Client: The target is the Cupin 2 conserved barrel domain-containing protein: MKRVYSNVDQGALLLTICHFSDITESRKDLSPESECLQAAAKKIPPGTKFRPHRHNEVVRNTRHTQEAWVVLQGRVLAKFYDLDDQIILEEELSAGSCAIVYRAGHGFEVLEDETVLYEFKSGPYFGSETDKEFID

The starting nanobody, numbered sequentially along its chain, is: QVQLVESGGGLVQPGGSLRLSCAASRSISSAIRTGWYRQAPGKERESVASHSSSGSTYYADSVKGRFTISRDNAKNTVYLQMNSLKPEDTAVYYCTTSYVDVPPGSWGQGTQVTVSS

Consultant: The structures and effects on binding discussed here all come from computation, not experiment.

Client: What does Y58N do? The binder's Tyr58, in CDR2, lies against the target's Gln86.

Consultant: The design ranks worse than the starting sequence. Asn58 keeps that contact and adds a hydrogen bond to Gln86, but a small amide probably cannot replace the ring's broad surface.

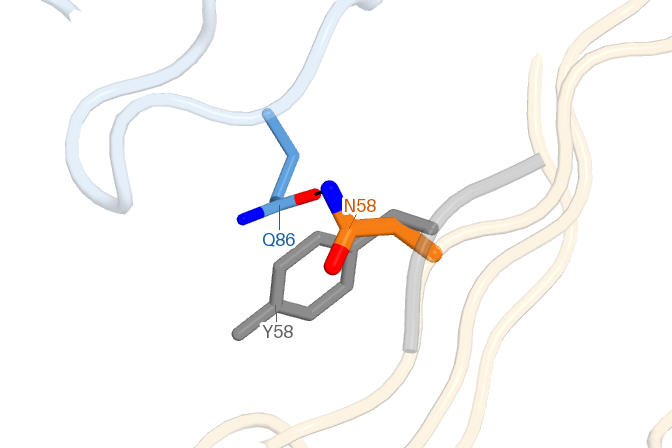
Y58N beside the target's Gln86, with the old side chain gray, the new one orange and target residues blue. Only one of the repeated predictions is pictured each time, with dashes for its possible hydrogen bonds; the discussion ignores those that don't recur across predictions.

Client: And V100Y, in CDR3, where the valine touches the target's Lys2?

Consultant: Predicted affinity falls. Tyr100 reaches the target's Val4 and Leu89 as well as Lys2, while the binder's Arg33 shifts toward Ile87, losing its salt bridges to Asp82 and Asp84. That shift, or a hydroxyl near nonpolar groups, may offset the added packing.

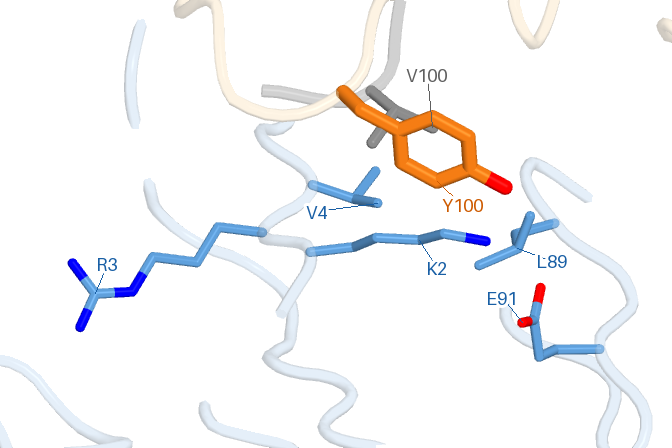
V100Y with the target's Lys2, Val4 and Leu89.

Client: Ser56 in CDR2 only grazes the target's Glu90. How does S56I fare?

Consultant: Predicted binding is essentially unchanged, so the parent sequence stays. Ile56 rests against the target's Ile87, apparently adding little.

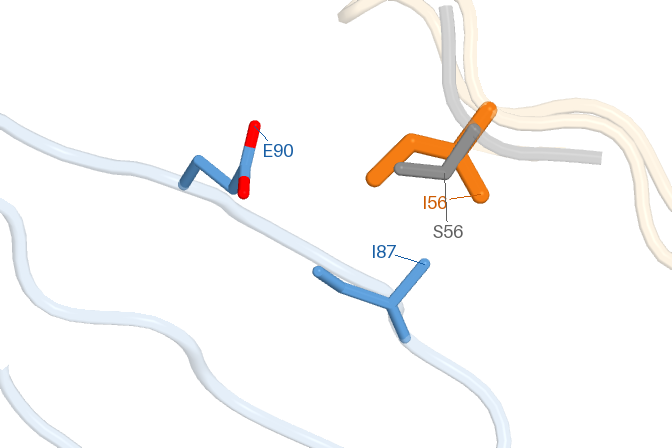
S56I with the target's Ile87 and Glu90.

Client: What about T96L? That CDR3 threonine hardly meets the target's Asn7.

Consultant: The predicted effect is positive, and this design becomes the parent sequence. Leu96 packs against Asn7, and the neighboring Thr97 gains a backbone hydrogen bond to the same residue. The longer side chain may help seat CDR3 against this target loop.

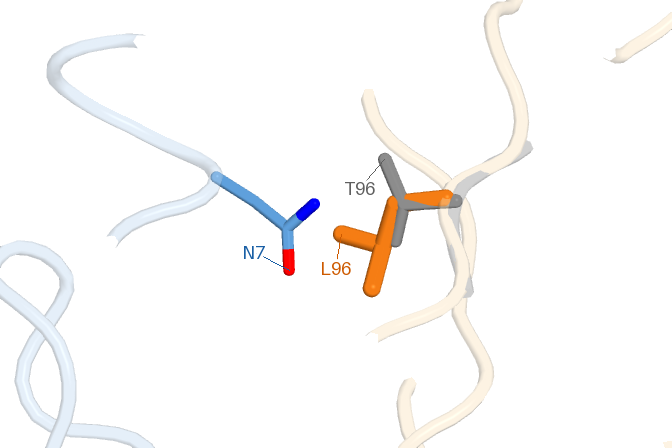
T96L with the target's Asn7.

Client: Ser52 in CDR2 contacts the target's Ile87. What happens with S52I?

Consultant: Predicted affinity rises, so Ile52 joins Leu96 in the parent sequence. It spans the target's Ile87, Ile88 and Glu90, and the binder's framework Ser47 gains a hydrogen bond to Gln86. The binder's Ile32 loses Ile88, and Arg33 loses both salt bridges. Covering the two target isoleucines with a nonpolar side chain seems to outweigh those losses.

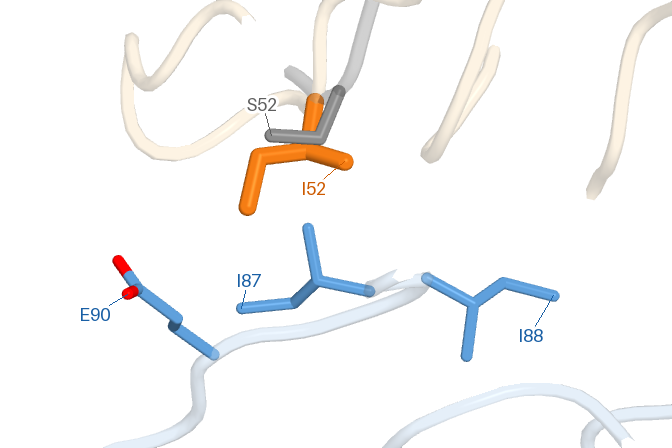
S52I with the target's Ile87, Ile88 and Glu90.

Client: Nearby, Ser54 touches the target's Glu90 and hydrogen-bonds to it. What does S54F do?

Consultant: By the model, the design is far less likely to bind. Phe54 finds no stable contact, although the binder's Tyr58 picks up a hydrogen bond to Glu90. The carboxylate probably suits a small hydroxyl much better than a bulky ring that cannot donate a hydrogen bond.

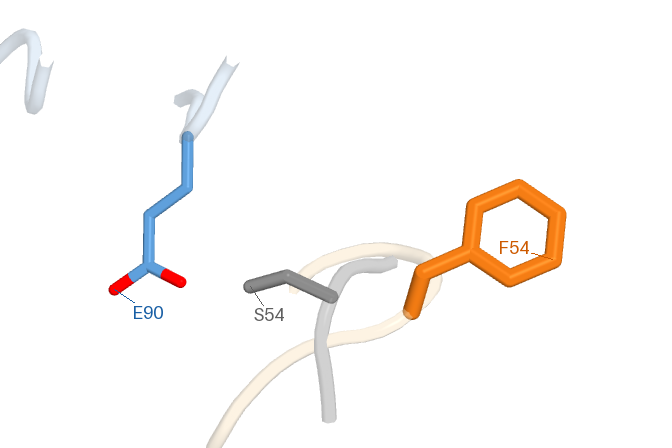
S54F with the target's Glu90.

Client: And P104D? In the parent sequence, this CDR3 proline lightly brushes the target's Tyr5, Ser6, Asn7, Gln10 and Gly11.

Consultant: It ranks far worse. The model cannot place this binder with confidence, so its contacts are unknown. Proline restricts the backbone, and removing it may loosen the loop.

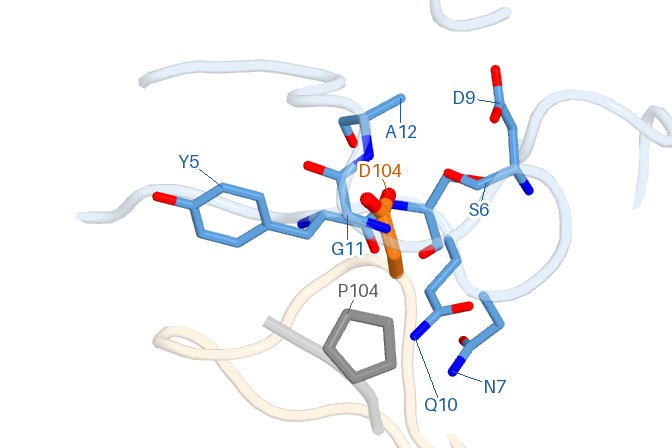
P104D laid onto the earlier design's pose, with the target's Tyr5, Ser6, Asn7, Gln10 and Gly11.

Client: How about V100F, replacing the valine that sits against the target's Lys2?

Consultant: Predicted binding is stronger, and Phe100 enters the parent sequence. Its ring covers the target's Lys2, Val4 and Leu89, while the binder's Ile32 loses contact with Leu89. Tyrosine reached the same residues, which suggests the patch prefers a ring without a hydroxyl. Tyrosine was tried before T96L and S52I, however, so the comparison is imperfect.

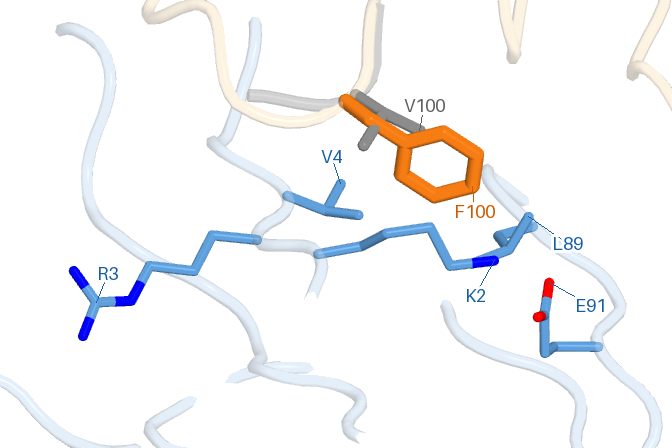
V100F with the target's Lys2, Val4 and Leu89.

Client: Ser98 in CDR3 hydrogen-bonds to the target's Asn7 and contacts Ile88. What comes of S98F?

Consultant: Predicted affinity falls sharply. Phe98 touches both residues but cannot make the hydrogen bond, and the binder's framework Tyr37 loses its contacts with the target's Val8 and Asp84. The ring may wedge this part of the interface open.

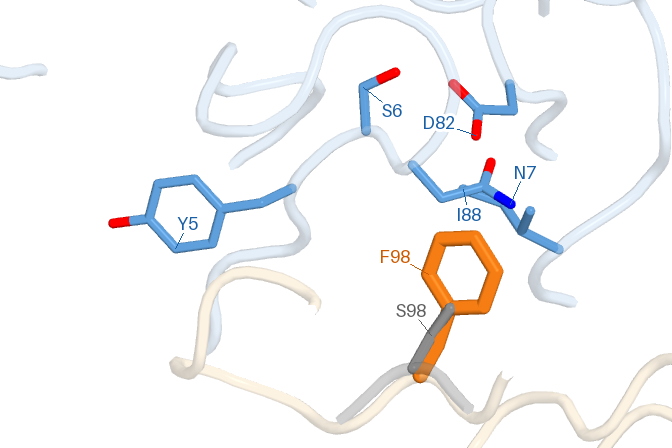
S98F with the target's Asn7 and Ile88.

Client: What about P104N, with the proline now resting on the target's Ser6?

Consultant: The predicted effect is strongly negative. Asn104 only skims the target's Tyr5 and Asn7. The binder's Thr97 loses its bond to Asn7, and Ser98 and Ser54 lose packing, though Tyr58 bonds to Glu90. Since neutral asparagine and charged aspartate both fare badly, the missing proline ring is the likelier cause than charge.

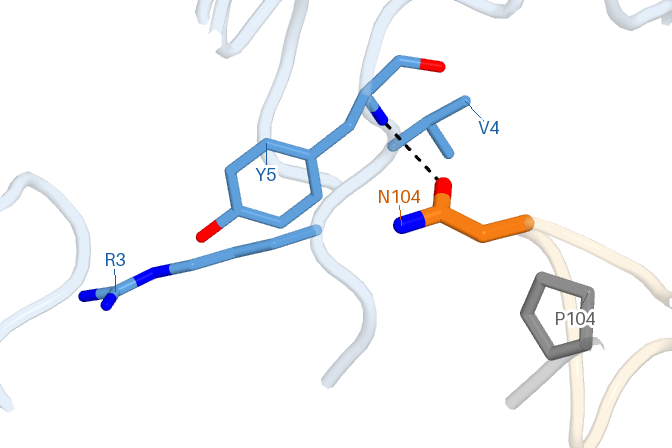
P104N, with the old binder laid onto the new pose, near the target's Arg3, Val4 and Tyr5.

Client: Tyr58 now lies against the target's Ile87. Does Y58F change anything?

Consultant: The design ranks about level with the parent sequence, which keeps tyrosine. Phe58 makes the same contact. Taken with the earlier asparagine replacement, this suggests that the ring matters more than its hydroxyl.

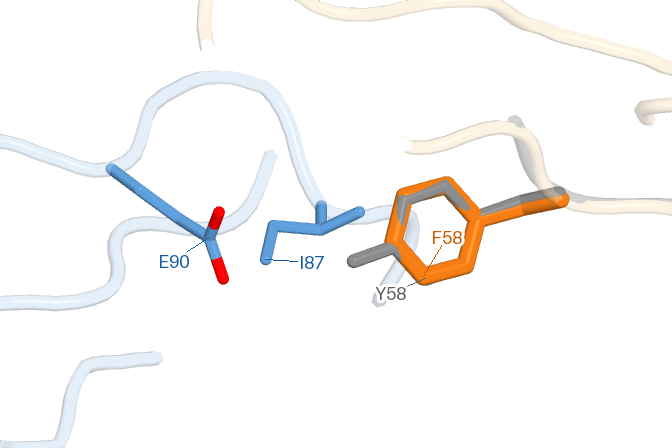
Y58F with the target's Ile87 and Glu90.

Client: And R33L in CDR1, where the arginine now leans on the target's Ile88?

Consultant: Predicted binding is weaker. Leu33 still touches Ile88, but the binder's Tyr37 loses its hold on Asp84, and Thr97 its bond to Asn7. Even without salt bridges, arginine's length or positive charge may help position the binder near the target's acidic loop.

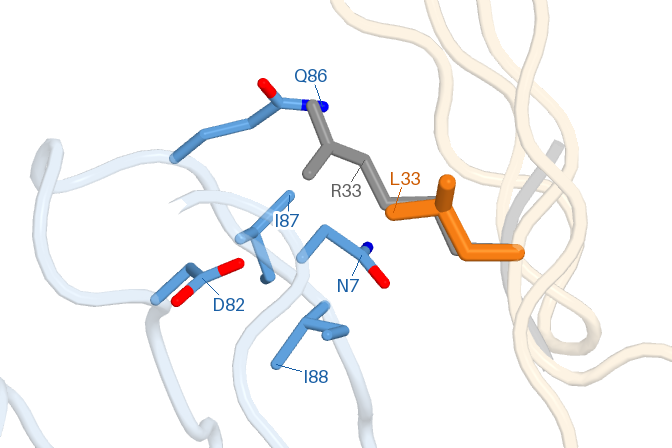
R33L with the target's Asn7, Asp82 and Ile88.

Client: Its neighbor Ile32 contacts the target's Val4. How does I32L do?

Consultant: This design is less likely to bind, by the model. Leu32 reaches Ile88 and Leu89 as well as Val4, and the binder's Tyr58 bonds to Glu90. However, Thr97 loses its bond to Asn7, and Ser98 its contact with Ile88. Leucine's different branching may nudge CDR3 out of place.

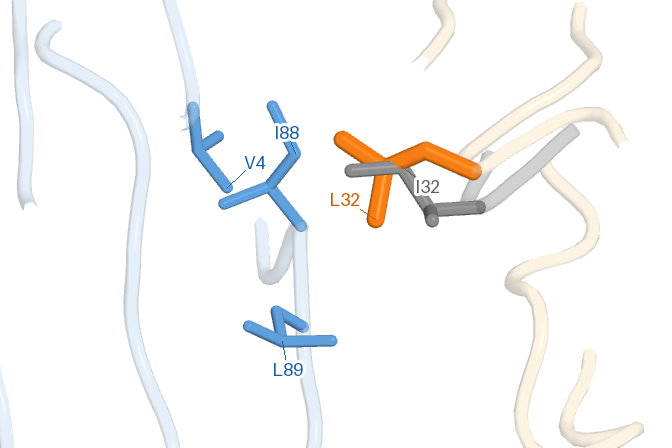
I32L with the target's Val4, Ile88 and Leu89.

Client: What does S98L do to the serine that links the target's Asn7 and Ile88?

Consultant: Predicted affinity drops. Leu98 packs against Val4 and Ile88 but gives up the Asn7 hydrogen bond. The binder's Tyr37 loses Val8, while Arg33 gains a bond to the backbone of Ile87. Nonpolar contact seems a poor trade for serine's hydroxyl.

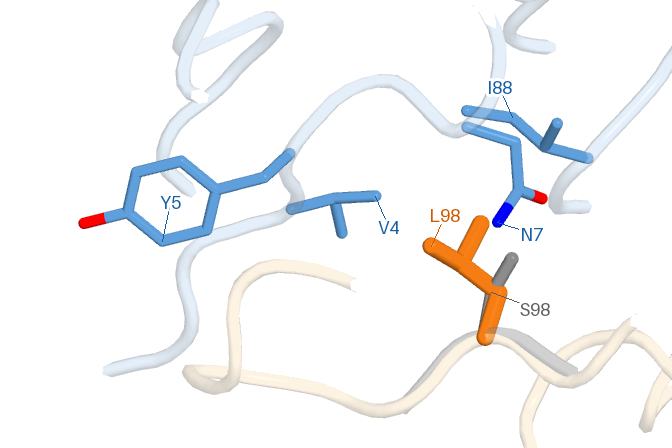
S98L with the target's Val4, Asn7 and Ile88.

Client: And S98V, at that same serine bonded to the target's Asn7?

Consultant: It ranks worse than the parent sequence. Valine makes only glancing contact with the target's Val4, Tyr5 and Asn7. The binder's Pro104 now touches Asn7, but Thr97 loses its bond there and Tyr37 again loses Val8. All three replacements remove the hydroxyl and add bulk, so either change could be responsible.

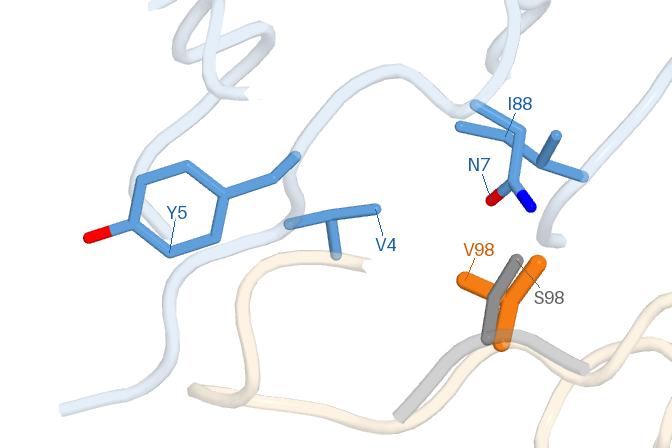
S98V with the target's Val4, Tyr5, Asn7 and Ile88.

Client: Which design comes out best overall?

Consultant: The one carrying T96L, S52I and V100F. It ranks far better than the starting sequence, and its interface is predicted with confidence: QVQLVESGGGLVQPGGSLRLSCAASRSISSAIRTGWYRQAPGKERESVASHISSGSTYYADSVKGRFTISRDNAKNTVYLQMNSLKPEDTAVYYCLTSYFDVPPGSWGQGTQVTVSS

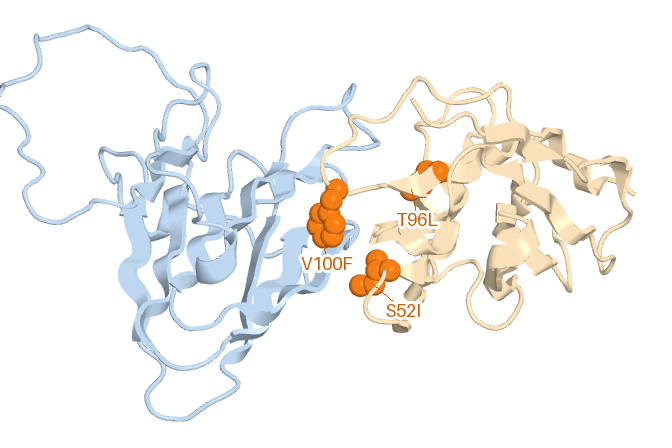
The final complex, with the target pale blue, the binder pale orange and side chains that differ from the start as orange spheres.

Client: What does this target want from a binder?

Consultant: The predictions favor covering two stretches of the target, Lys2 to Val8 and Asp84 to Glu90. Nonpolar side chains suit its strand surfaces: Phe100 over Lys2, Val4 and Leu89, Ile52 over Ile87 and Ile88, Ile32 on Val4, and an aromatic ring at binder position 58 against Ile87.

Its polar groups are matched by hydrogen bonds, from the binder's Ser54 to Glu90, Ser98 and the Thr97 backbone to Asn7, Tyr37 to Asp84, and Ser47 to Gln86. Asp101 pairs with the backbone of the target's Arg3, though it was never varied. The predictions also favor leucine at binder position 96, arginine at 33 and proline at 104.

They argue against larger nonpolar replacements for Ser54 or Ser98, removing Pro104 or the ring at 58, leucine at 32 or 33, and possibly a hydroxyl on the ring at 100. Extra contacts at one position can coincide with weaker predicted binding when hydrogen bonds elsewhere are lost.